The target is a STAS/SEC14 domain-containing protein from Corallincola.

Target sequence: MNQESLAAHGQWKFAVENNLMMLTVSGSFNSQGIQLMHKSIALQLADQRYIPDKAYVDAGHWALSTPDSEDAVRHLHARMKQIGLRRVAYVIANVHIRKMVLEQLWQAHPEVKRGYFSTPQEALNWLNNDNQCDLTG

Starting minibinder: MLFRSRNFTDEQQRVLDELLEVAEAKAEDLEAATEARGPLTDEQDERLFAVEFRAAKIAFRAARRFEDGGSDDVVEEALEEIDRLIENN

The two are predicted to dock like this:
């Protein structure tokens, strides 16, 4: 459980399953929370023999991050692209607002294809079918 | 402890934690030395991450090979490999 005073905020669970990076995020992240998540993800990927180039992000319970965390998120995105990430599918509530925020945070990496969905099934289907609609494109 | 593998013994976890701490300290030293010549370029930042990521892979491999009560040869080999990685960047 995160402490409020000086601790990182935000919760995540990360695993590599079925040749996908599988991430669940919830709550509101501050910069320290993003940095801890980034380090944990990087270490788990360093433990993998093969690193997937696709990610599934369940952000259905994600509260928008504070503006002070934006640099940490942009850094995380840059390192995931560097590792070889090519597609990411998000499951989000209130798709309109959260899509705008995520697109702004991904601006430096147009080559990473992004999909935004209200259900896990739609997101997973999109990741498994490269000829589907590209919402960033 | 930043990461716990459910398949590691307590001794393997201690080896991992020690090697990751060393790798992180050496990567921080490399970053500081690089920054002494000016702010990091995007290319330098990417290279430093690649070094840190590879050092972490070395640490995980060594921890997996470590046997309880066994020789420290695996740990010494990993430290030498991390040093070579840092020196070449």
């Amino acid at each position: 459980m995160n402490q409020e005073s000086l601790a990182a905020h935000g919760q995540w669970k990360f695993a590599v399953e079925n040749n996908l990076m599988m991430l669940t995020v919830s709550g509101s992240f501050n910069s320290q929370g993003i940095q801890l998540m980034h380090k944990s993800i990087a270490l788990q990927l360093a433990d993998q023999r093969y690193i997937p180039d696709k990610a599934y992000v369940d952000a259905g319970h994600w509260a928008l991050s504070t503006p002070d965390s934006e640099d940490a998120v942009r850094h995380l995105h840059a390192r995931m692209k560097q590792i070889g990430l090519r597609r990411v599918a998000y499951v989000i509530a209130n798709v309109h607002i959260r899509k705008m925020v995520l697109e702004q945070l991904w601006q430096a990496h147009p080559e990473v294809k992004r999909g935004y969905f209200s259900t896990p099934q739609e997101a997973l289907n999109w990741l498994n079918n490269d000829n589907q609609c590209d919402l960033t494109g | 402890m930043l990461f716990r593998s459910r398949n590691f013994t307590d001794e393997q976890q201690r080896v991992l934690d020690e090697l990751l701490e060393v790798a992180e300290a050496k990567a921080e030293d490399l970053e500081a030395a690089t920054e002494a010549r000016g702010p990091l370029t995007d290319e330098q930042d990417e290279r430093l991450f690649a070094v840190e990521f590879r050092a972490a892979k070395i640490a995980f491999r060594a921890a997996r090979r470590f046997e309880d009560g066994g020789s420290d040869d695996v740990v010494e080999e990993a430290l030498e490999e991390i040093d070579r990685l840092i020196e070449n960047n």

All structures here are predicted, and every binding outcome is computed from them rather than measured.

The first variant mutates binder Asp45 to Tyr and is predicted to bind much more weakly than the template, meaning the best design so far, here the starting one. Asp45, on helix 2, forms a salt bridge with target Arg79. The variant cannot be placed reliably on the target, so its contacts are unknown, but a bulky aromatic ring plausibly fits poorly where a small acidic side chain sat. Asp45 stays.

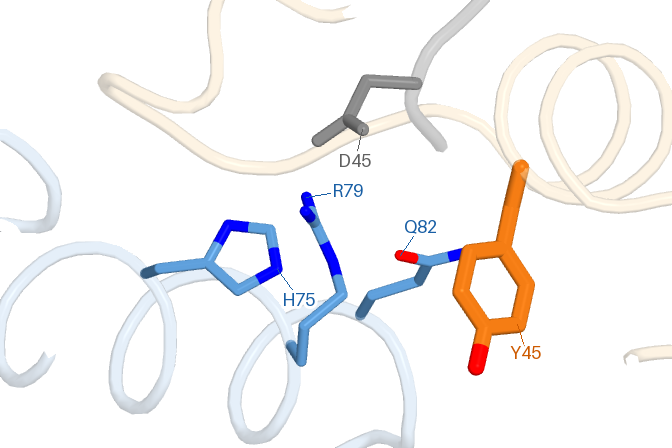
Binder Asp45 to Tyr, overlaid on the template's pose, with the old side chain in gray, the new one in orange and target His75, Arg79 and Gln82 in blue. Each close-up shows one of several predicted models, with close polar atoms joined by dashes; some don't hold up in repeat predictions, and the text doesn't count them.

Mutating binder Phe53 to Gln sharply decreases predicted affinity. In the template, this helix 2 ring rests against a hydrophobic patch made of target Leu45, Ala46, Ile51 and Ile83. With glutamine, no dependable binding mode emerges, probably because a polar amide is a poor partner for these aliphatic side chains. The mutation is dropped.

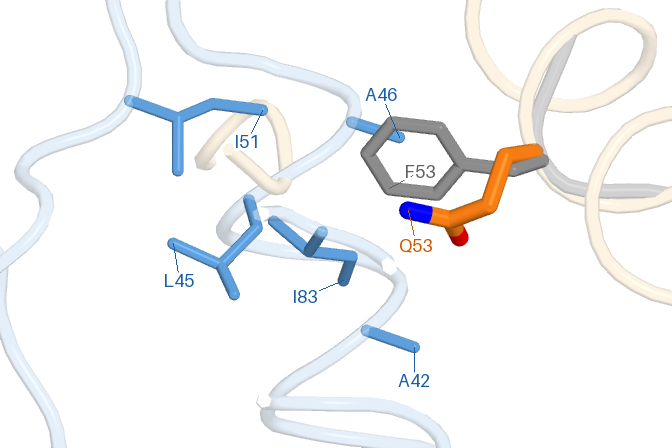
Binder Phe53 to Gln, overlaid on the template's pose, with target Ala42, Leu45, Ala46, Ile51 and Ile83.

Changing binder Phe49 to Leu, Ala50 to Ser, Ala56 to Val and Lys57 to Ala, all on helix 2, is predicted to weaken binding greatly. In the template, Phe49 lies against target Arg79, Gln82 and Ile83, Lys57 meets target Ala46, and the two alanines only graze the target. Shrinking positions 49 and 57 may remove useful packing, but the modelled complex is uncertain and no single mutation can be blamed. None is kept.

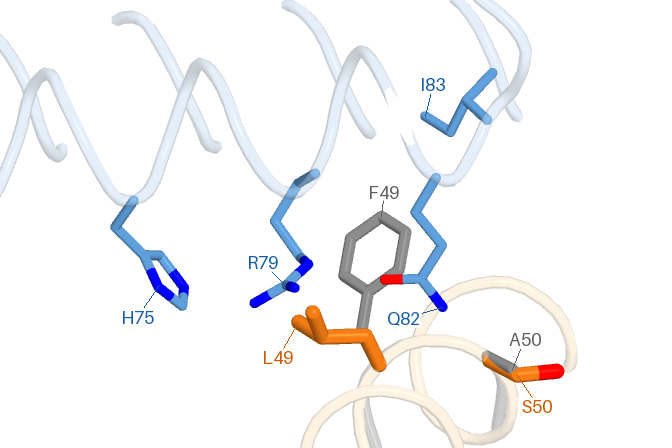
Binder Phe49 to Leu and Ala50 to Ser, overlaid on the template's pose, with target His75, Arg79, Gln82 and Ile83.

With binder Phe53 mutated to Val, the design is predicted to bind far more weakly, and its position on the target is unresolved. Valine is hydrophobic, but it is short and branches close to the backbone, so it probably cannot span target Leu45, Ala46, Ile51 and Ile83 as the ring does. Hydrophobicity alone seems insufficient, and the template keeps Phe53.

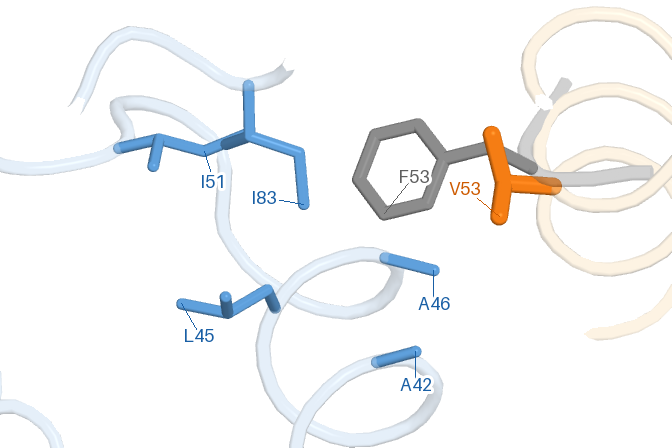
Binder Phe53 to Val, overlaid on the template's pose, with target Ala42, Leu45, Ala46, Ile51 and Ile83.

The next variant combines binder Leu20 to Met, Glu46 to Gln, Lys57 to Ser and Phe60 to Ile, and predicted affinity decreases steeply. All four original residues touch the target: Leu20 at its Leu43, Glu46 at its Gln82, Lys57 at its Ala46, and Phe60 across its Leu43, Ala46 and Asp47. Several modest disturbances may add up, though there is no trustworthy complex in which to check this. The template is unchanged.

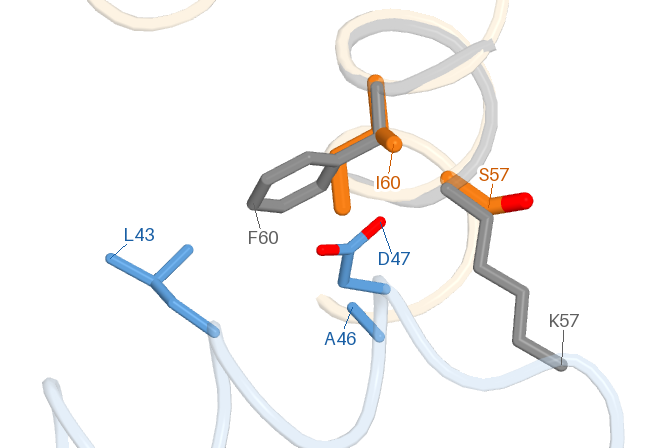
Binder Phe60 to Ile and Lys57 to Ser, overlaid on the template's pose, with target Leu43, Ala46 and Asp47.

Binder Asp42 to Glu is predicted to strengthen binding. Neither residue makes a consistent contact with the target from this helix 2 position, so the contacts do not explain the gain. Glutamate generally favors helices more than aspartate does and might steady this one. The variant becomes the template.

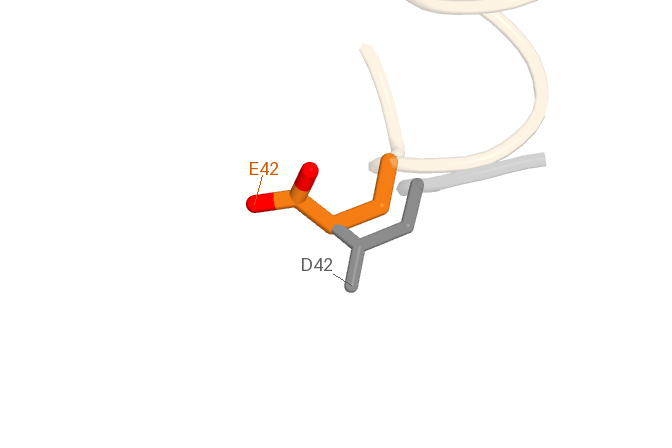
Binder Asp42 to Glu, with no target residue near enough to be drawn.

Mutating binder Phe3 to Ser, Glu24 to Thr and Phe60 to Leu leaves predicted affinity about the same. In the N-terminal loop, Phe3 lies against target Leu43 and Gln44, whereas serine only brushes Leu43. On helix 1, threonine gives up the salt bridge from Glu24 to target Lys39. Leu60 still covers target Leu43, Ala46 and Asp47, which may help the design tolerate those losses. With no gain, the mutations are not carried forward.

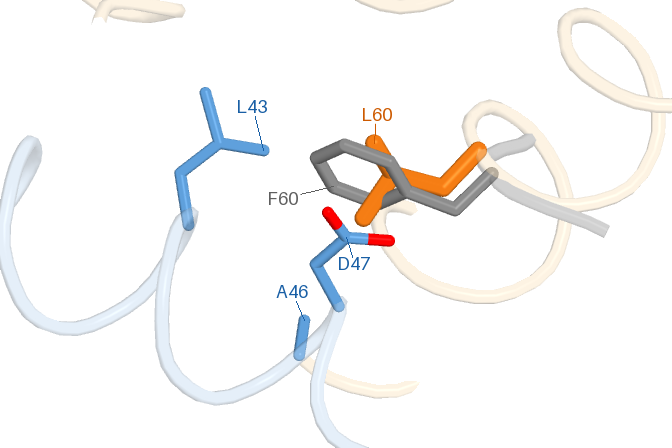
Binder Phe60 to Leu, with target Leu43, Ala46 and Asp47.

A variant with binder Phe3 to Lys, Leu20 to Tyr and Glu24 to Pro is predicted to bind much more weakly. It has no well-defined placement on the target. Since the previous variant tolerates losing the Phe3 and Glu24 contacts, the incoming residues are the likelier problem. Proline can disrupt helix 1, while a charged lysine and a larger tyrosine may sit badly around target Leu43. All three are discarded.

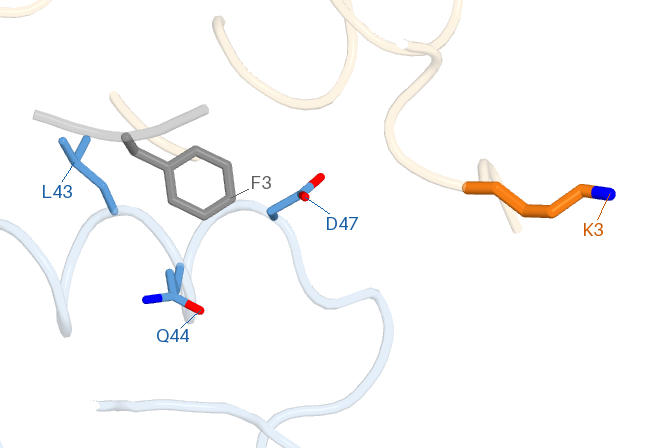
Binder Phe3 to Lys, overlaid on the template's pose, with target Leu43, Gln44 and Asp47.

Together, binder Ser5 to Gly, Leu20 to Met, Asp45 to Glu and Phe53 to Tyr cause a large decrease in predicted affinity. In the template, Ser5 has no lasting contact, Leu20 meets target Leu43, and Asp45 bonds with target His75 and Arg79. The new contacts are too uncertain to read. Tyr53 would bring a hydroxyl to the target's hydrophobic patch, a plausible cost that this combination does not isolate. The template stands.

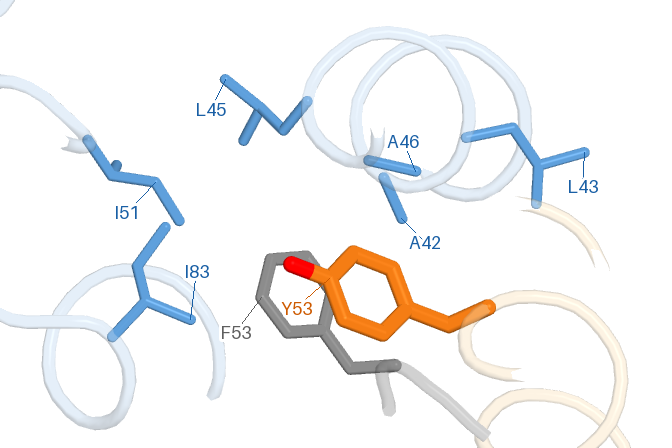
Binder Phe53 to Tyr, with target Ala42, Leu43, Leu45, Ala46, Ile51 and Ile83.

With binder Phe3 to Tyr, Phe49 to Trp and Ala56 to Tyr, the design is predicted to bind more tightly. Tyr3 retains the contacts with target Leu43 and Gln44 and adds packing and a hydrogen bond to target Asp47. Tyr56 lies against target Lys39 and Leu43, where alanine only skimmed target Leu43 and Ala46. Trp49 stays on target Arg79 and Gln82 but loses target Ala42 and Ile83 in this model, and binder Asp45 loses its hydrogen bond to target His75. Fuller coverage around target Leu43 may outweigh these losses, although the credit cannot be divided. All three mutations enter the template.

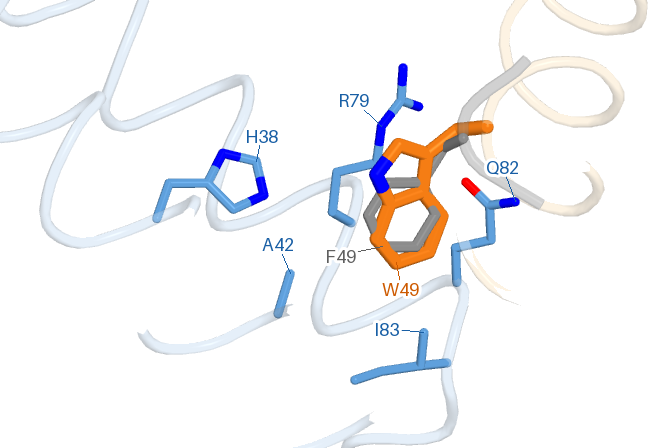
Binder Phe49 to Trp, with target His38, Ala42, Arg79, Gln82 and Ile83.

Binder Tyr3 to Phe, Phe53 to Tyr, Lys57 to Arg and Arg64 to Lys are jointly predicted to weaken binding severely. Each looks conservative, yet no convincing complex results. Phe3 lacks the hydroxyl for bonding to target Asp47, and lysine may not reproduce the hold of Arg64 on both the side chain and the backbone of that aspartate. Tyr53 again accompanies a large loss, which is suggestive without proving the cause. The set is rejected.

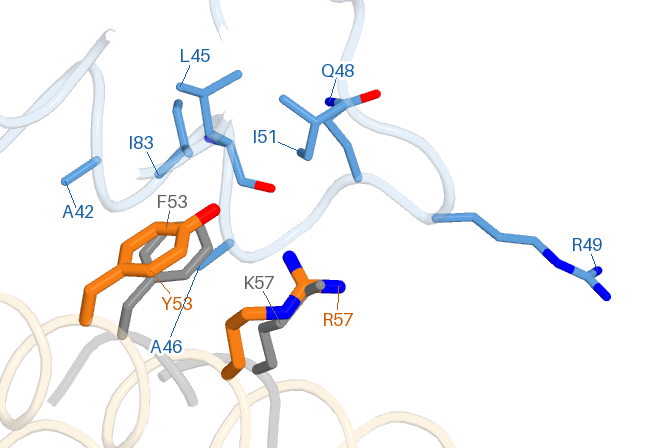
Binder Phe53 to Tyr and Lys57 to Arg, with target Ala42, Leu45, Ala46, Gln48, Arg49, Ile51 and Ile83.

Changing binder Lys57 to Gln makes essentially no difference to predicted affinity. Both side chains rest against target Ala46, suggesting that this contact uses their methylene groups and does not need a positive charge. The template is left as it is.

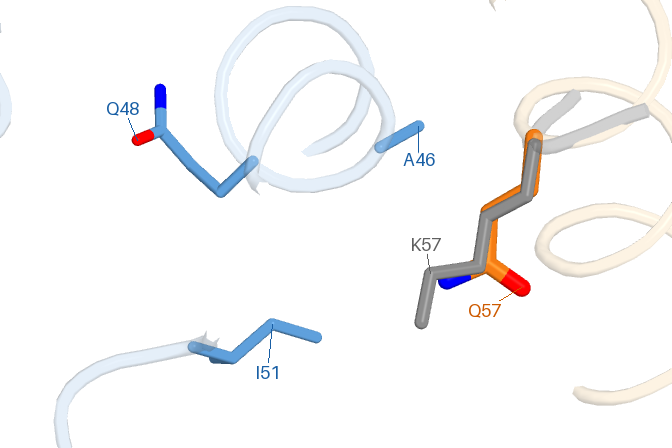
Binder Lys57 to Gln, with target Ala46, Gln48 and Ile51.

The variant carrying binder Met1 to Leu, Glu24 to Asn, Ala50 to Ile and Phe60 to Met is predicted to bind far more weakly. Leu1 loses a faint contact with target Leu36, and Asn24 replaces the salt bridge to target Lys39 with a hydrogen bond. Ile50 sits more fully against target Gln82, and Met60 keeps the partners of Phe60. Binder Asp45 even gains a backbone hydrogen bond with target Arg79, and binder Tyr56 reaches target Ala42. These contacts do not account for so large a loss, and the mutations are dropped.

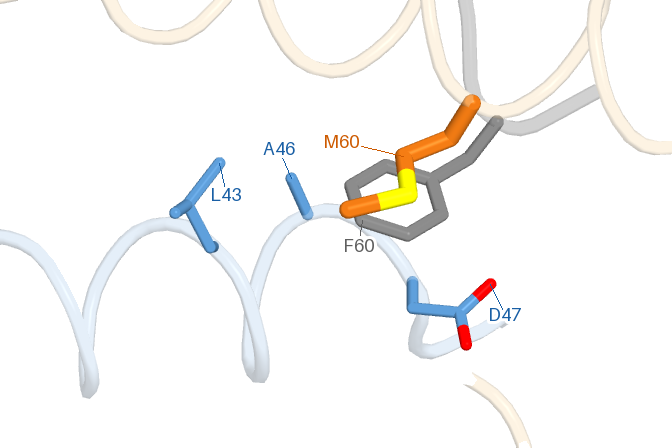
Binder Phe60 to Met, with target Leu43, Ala46 and Asp47.

When binder Ser5 to Met, Phe8 to Ala, Lys57 to Gln and Asn88 to Ala are combined, predicted affinity increases. Gln57 preserves the contact with target Ala46. The new residues at loop positions 5 and 8 and at position 88 on helix 3 make no persistent target contact. Because Gln57 alone is neutral, the gain presumably involves the other mutations, through an effect that the contacts do not reveal. This variant is the new template.

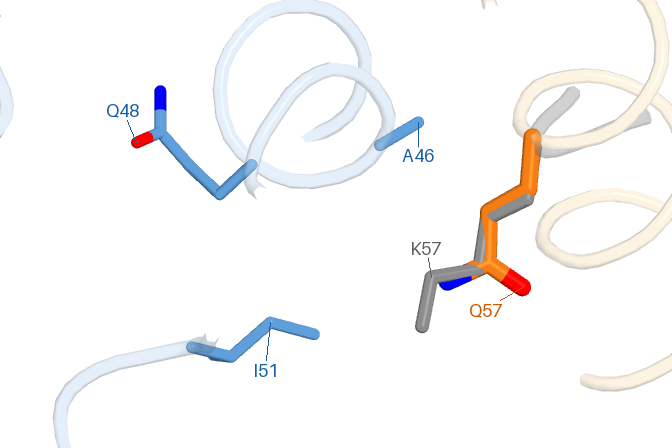
Binder Lys57 to Gln, with target Ala46, Gln48 and Ile51.

Binder Glu87 to Ala leaves predicted binding about as tight as before. Neither side chain engages the target from this position on helix 3, which fits the lack of effect. Glu87 is retained.

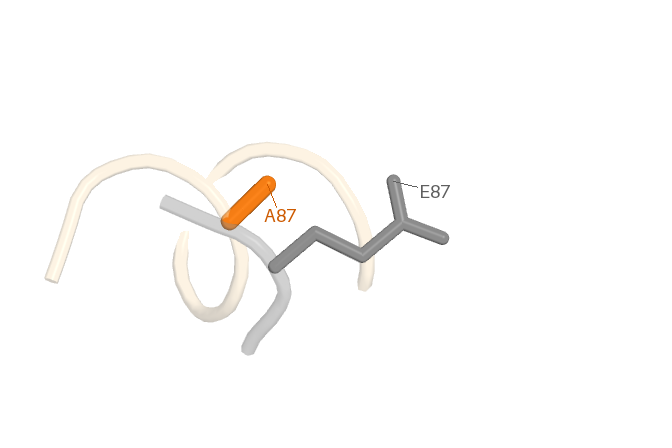
Binder Glu87 to Ala, with no target residue near enough to be drawn.

After mutation of binder Glu46 to Ala, predicted affinity is roughly unchanged. Alanine loses the packing against target Gln82 but keeps the backbone hydrogen bond to it. Nearby, binder Glu42 gains a salt bridge with target Arg79 and binder Asp45 a hydrogen bond to target His75, which may compensate. The template keeps Glu46.

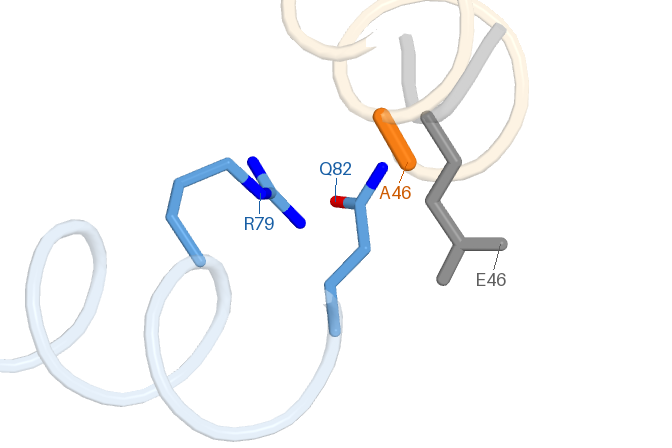
Binder Glu46 to Ala, with target Arg79 and Gln82.

Mutating binder Arg6 to Val, Asp45 to Trp, Glu46 to Lys and Tyr56 to Val is predicted to weaken binding greatly. The variant's placement is unreliable, so any explanation rests on the template, where Arg6 has no regular target partner. Trp45 and Lys46 would put bulk and positive charge near target Arg79 and Gln82, while Val56 is probably too short to cover target Lys39 and Leu43. None is adopted.

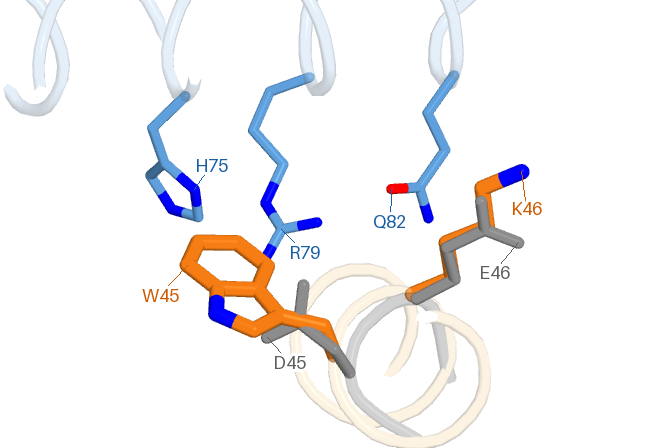
Binder Asp45 to Trp and Glu46 to Lys, overlaid on the template's pose, with target His75, Arg79 and Gln82.

Binder Phe53 to Ala sharply decreases predicted affinity and leaves no credible binding mode. A methyl group presumably leaves most of the patch at target Leu45, Ala46, Ile51 and Ile83 uncovered. Even with the gains made elsewhere, the design appears to depend on this ring, and Phe53 stays.

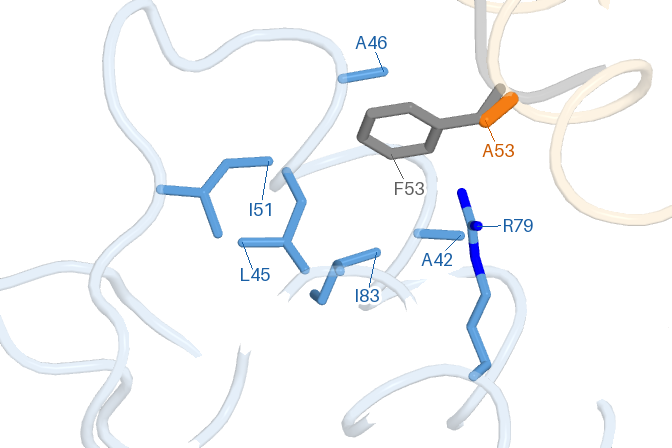
Binder Phe53 to Ala, with target Ala42, Leu45, Ala46, Ile51, Arg79 and Ile83.

With binder Asp45 mutated to Glu, the design is predicted to bind about as tightly as the template. The longer side chain loses the salt bridge and makes only glancing contact with target Arg79. That bridge therefore seems dispensable here, and the earlier loss with tyrosine may owe more to bulk or to the missing negative charge. Asp45 is kept.

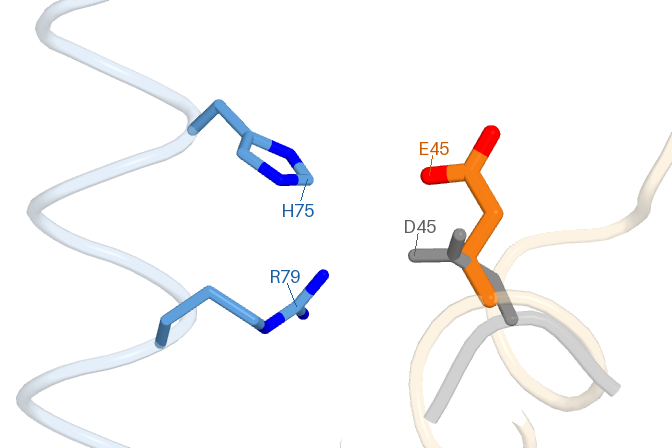
Binder Asp45 to Glu, with target His75 and Arg79.

The best design overall carries Phe3 to Tyr, Ser5 to Met, Phe8 to Ala, Asp42 to Glu, Phe49 to Trp, Ala56 to Tyr, Lys57 to Gln and Asn88 to Ala. It is predicted to bind much more tightly than the starting minibinder, and its interface is modelled with confidence.

Final sequence: MLYRMRNATDEQQRVLDELLEVAEAKAEDLEAATEARGPLTEEQDERLWAVEFRAYQIAFRAARRFEDGGSDDVVEEALEEIDRLIEAN

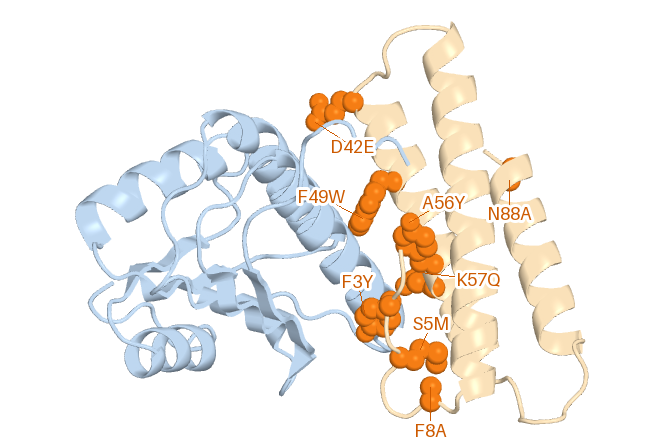
The whole final complex, with the target in pale blue, the binder in pale orange and the side chains that differ from the start as orange spheres.

Against this target, the predictions favor a binder whose helix 2 places Phe53 on the hydrophobic patch of target Leu45, Ala46, Ile51 and Ile83. A large nonpolar ring appears to be what this position needs: Gln, Val and Ala each greatly decrease predicted affinity, as do both combinations containing Tyr53. Around it, the predictions favor binder Tyr3, Trp49 and Tyr56 as a set. In the final model, Trp49 covers target Arg79, Gln82 and Ile83, while the two tyrosines join binder Leu20 and Phe60 around target Leu43. Position 60 accepts leucine in one combination, and position 57 can meet target Ala46 with either lysine or glutamine.

The final model also has salt bridges from binder Glu24, Asp45 and Arg64 to target Lys39, Arg79 and Asp47, respectively. The first two can each be lost with little predicted cost in some variants, as can the side-chain packing of binder Glu46, while Arg64 is never tested alone. Binder Glu42 and the group of Met5, Ala8, Gln57 and Ala88 are favored without adding direct contacts. The predictions argue most clearly against replacing Phe53 or putting a bulky aromatic residue at binder position 45. Proline in helix 1 and lysine at binder position 46 also look unfavorable, though each appears only alongside other mutations.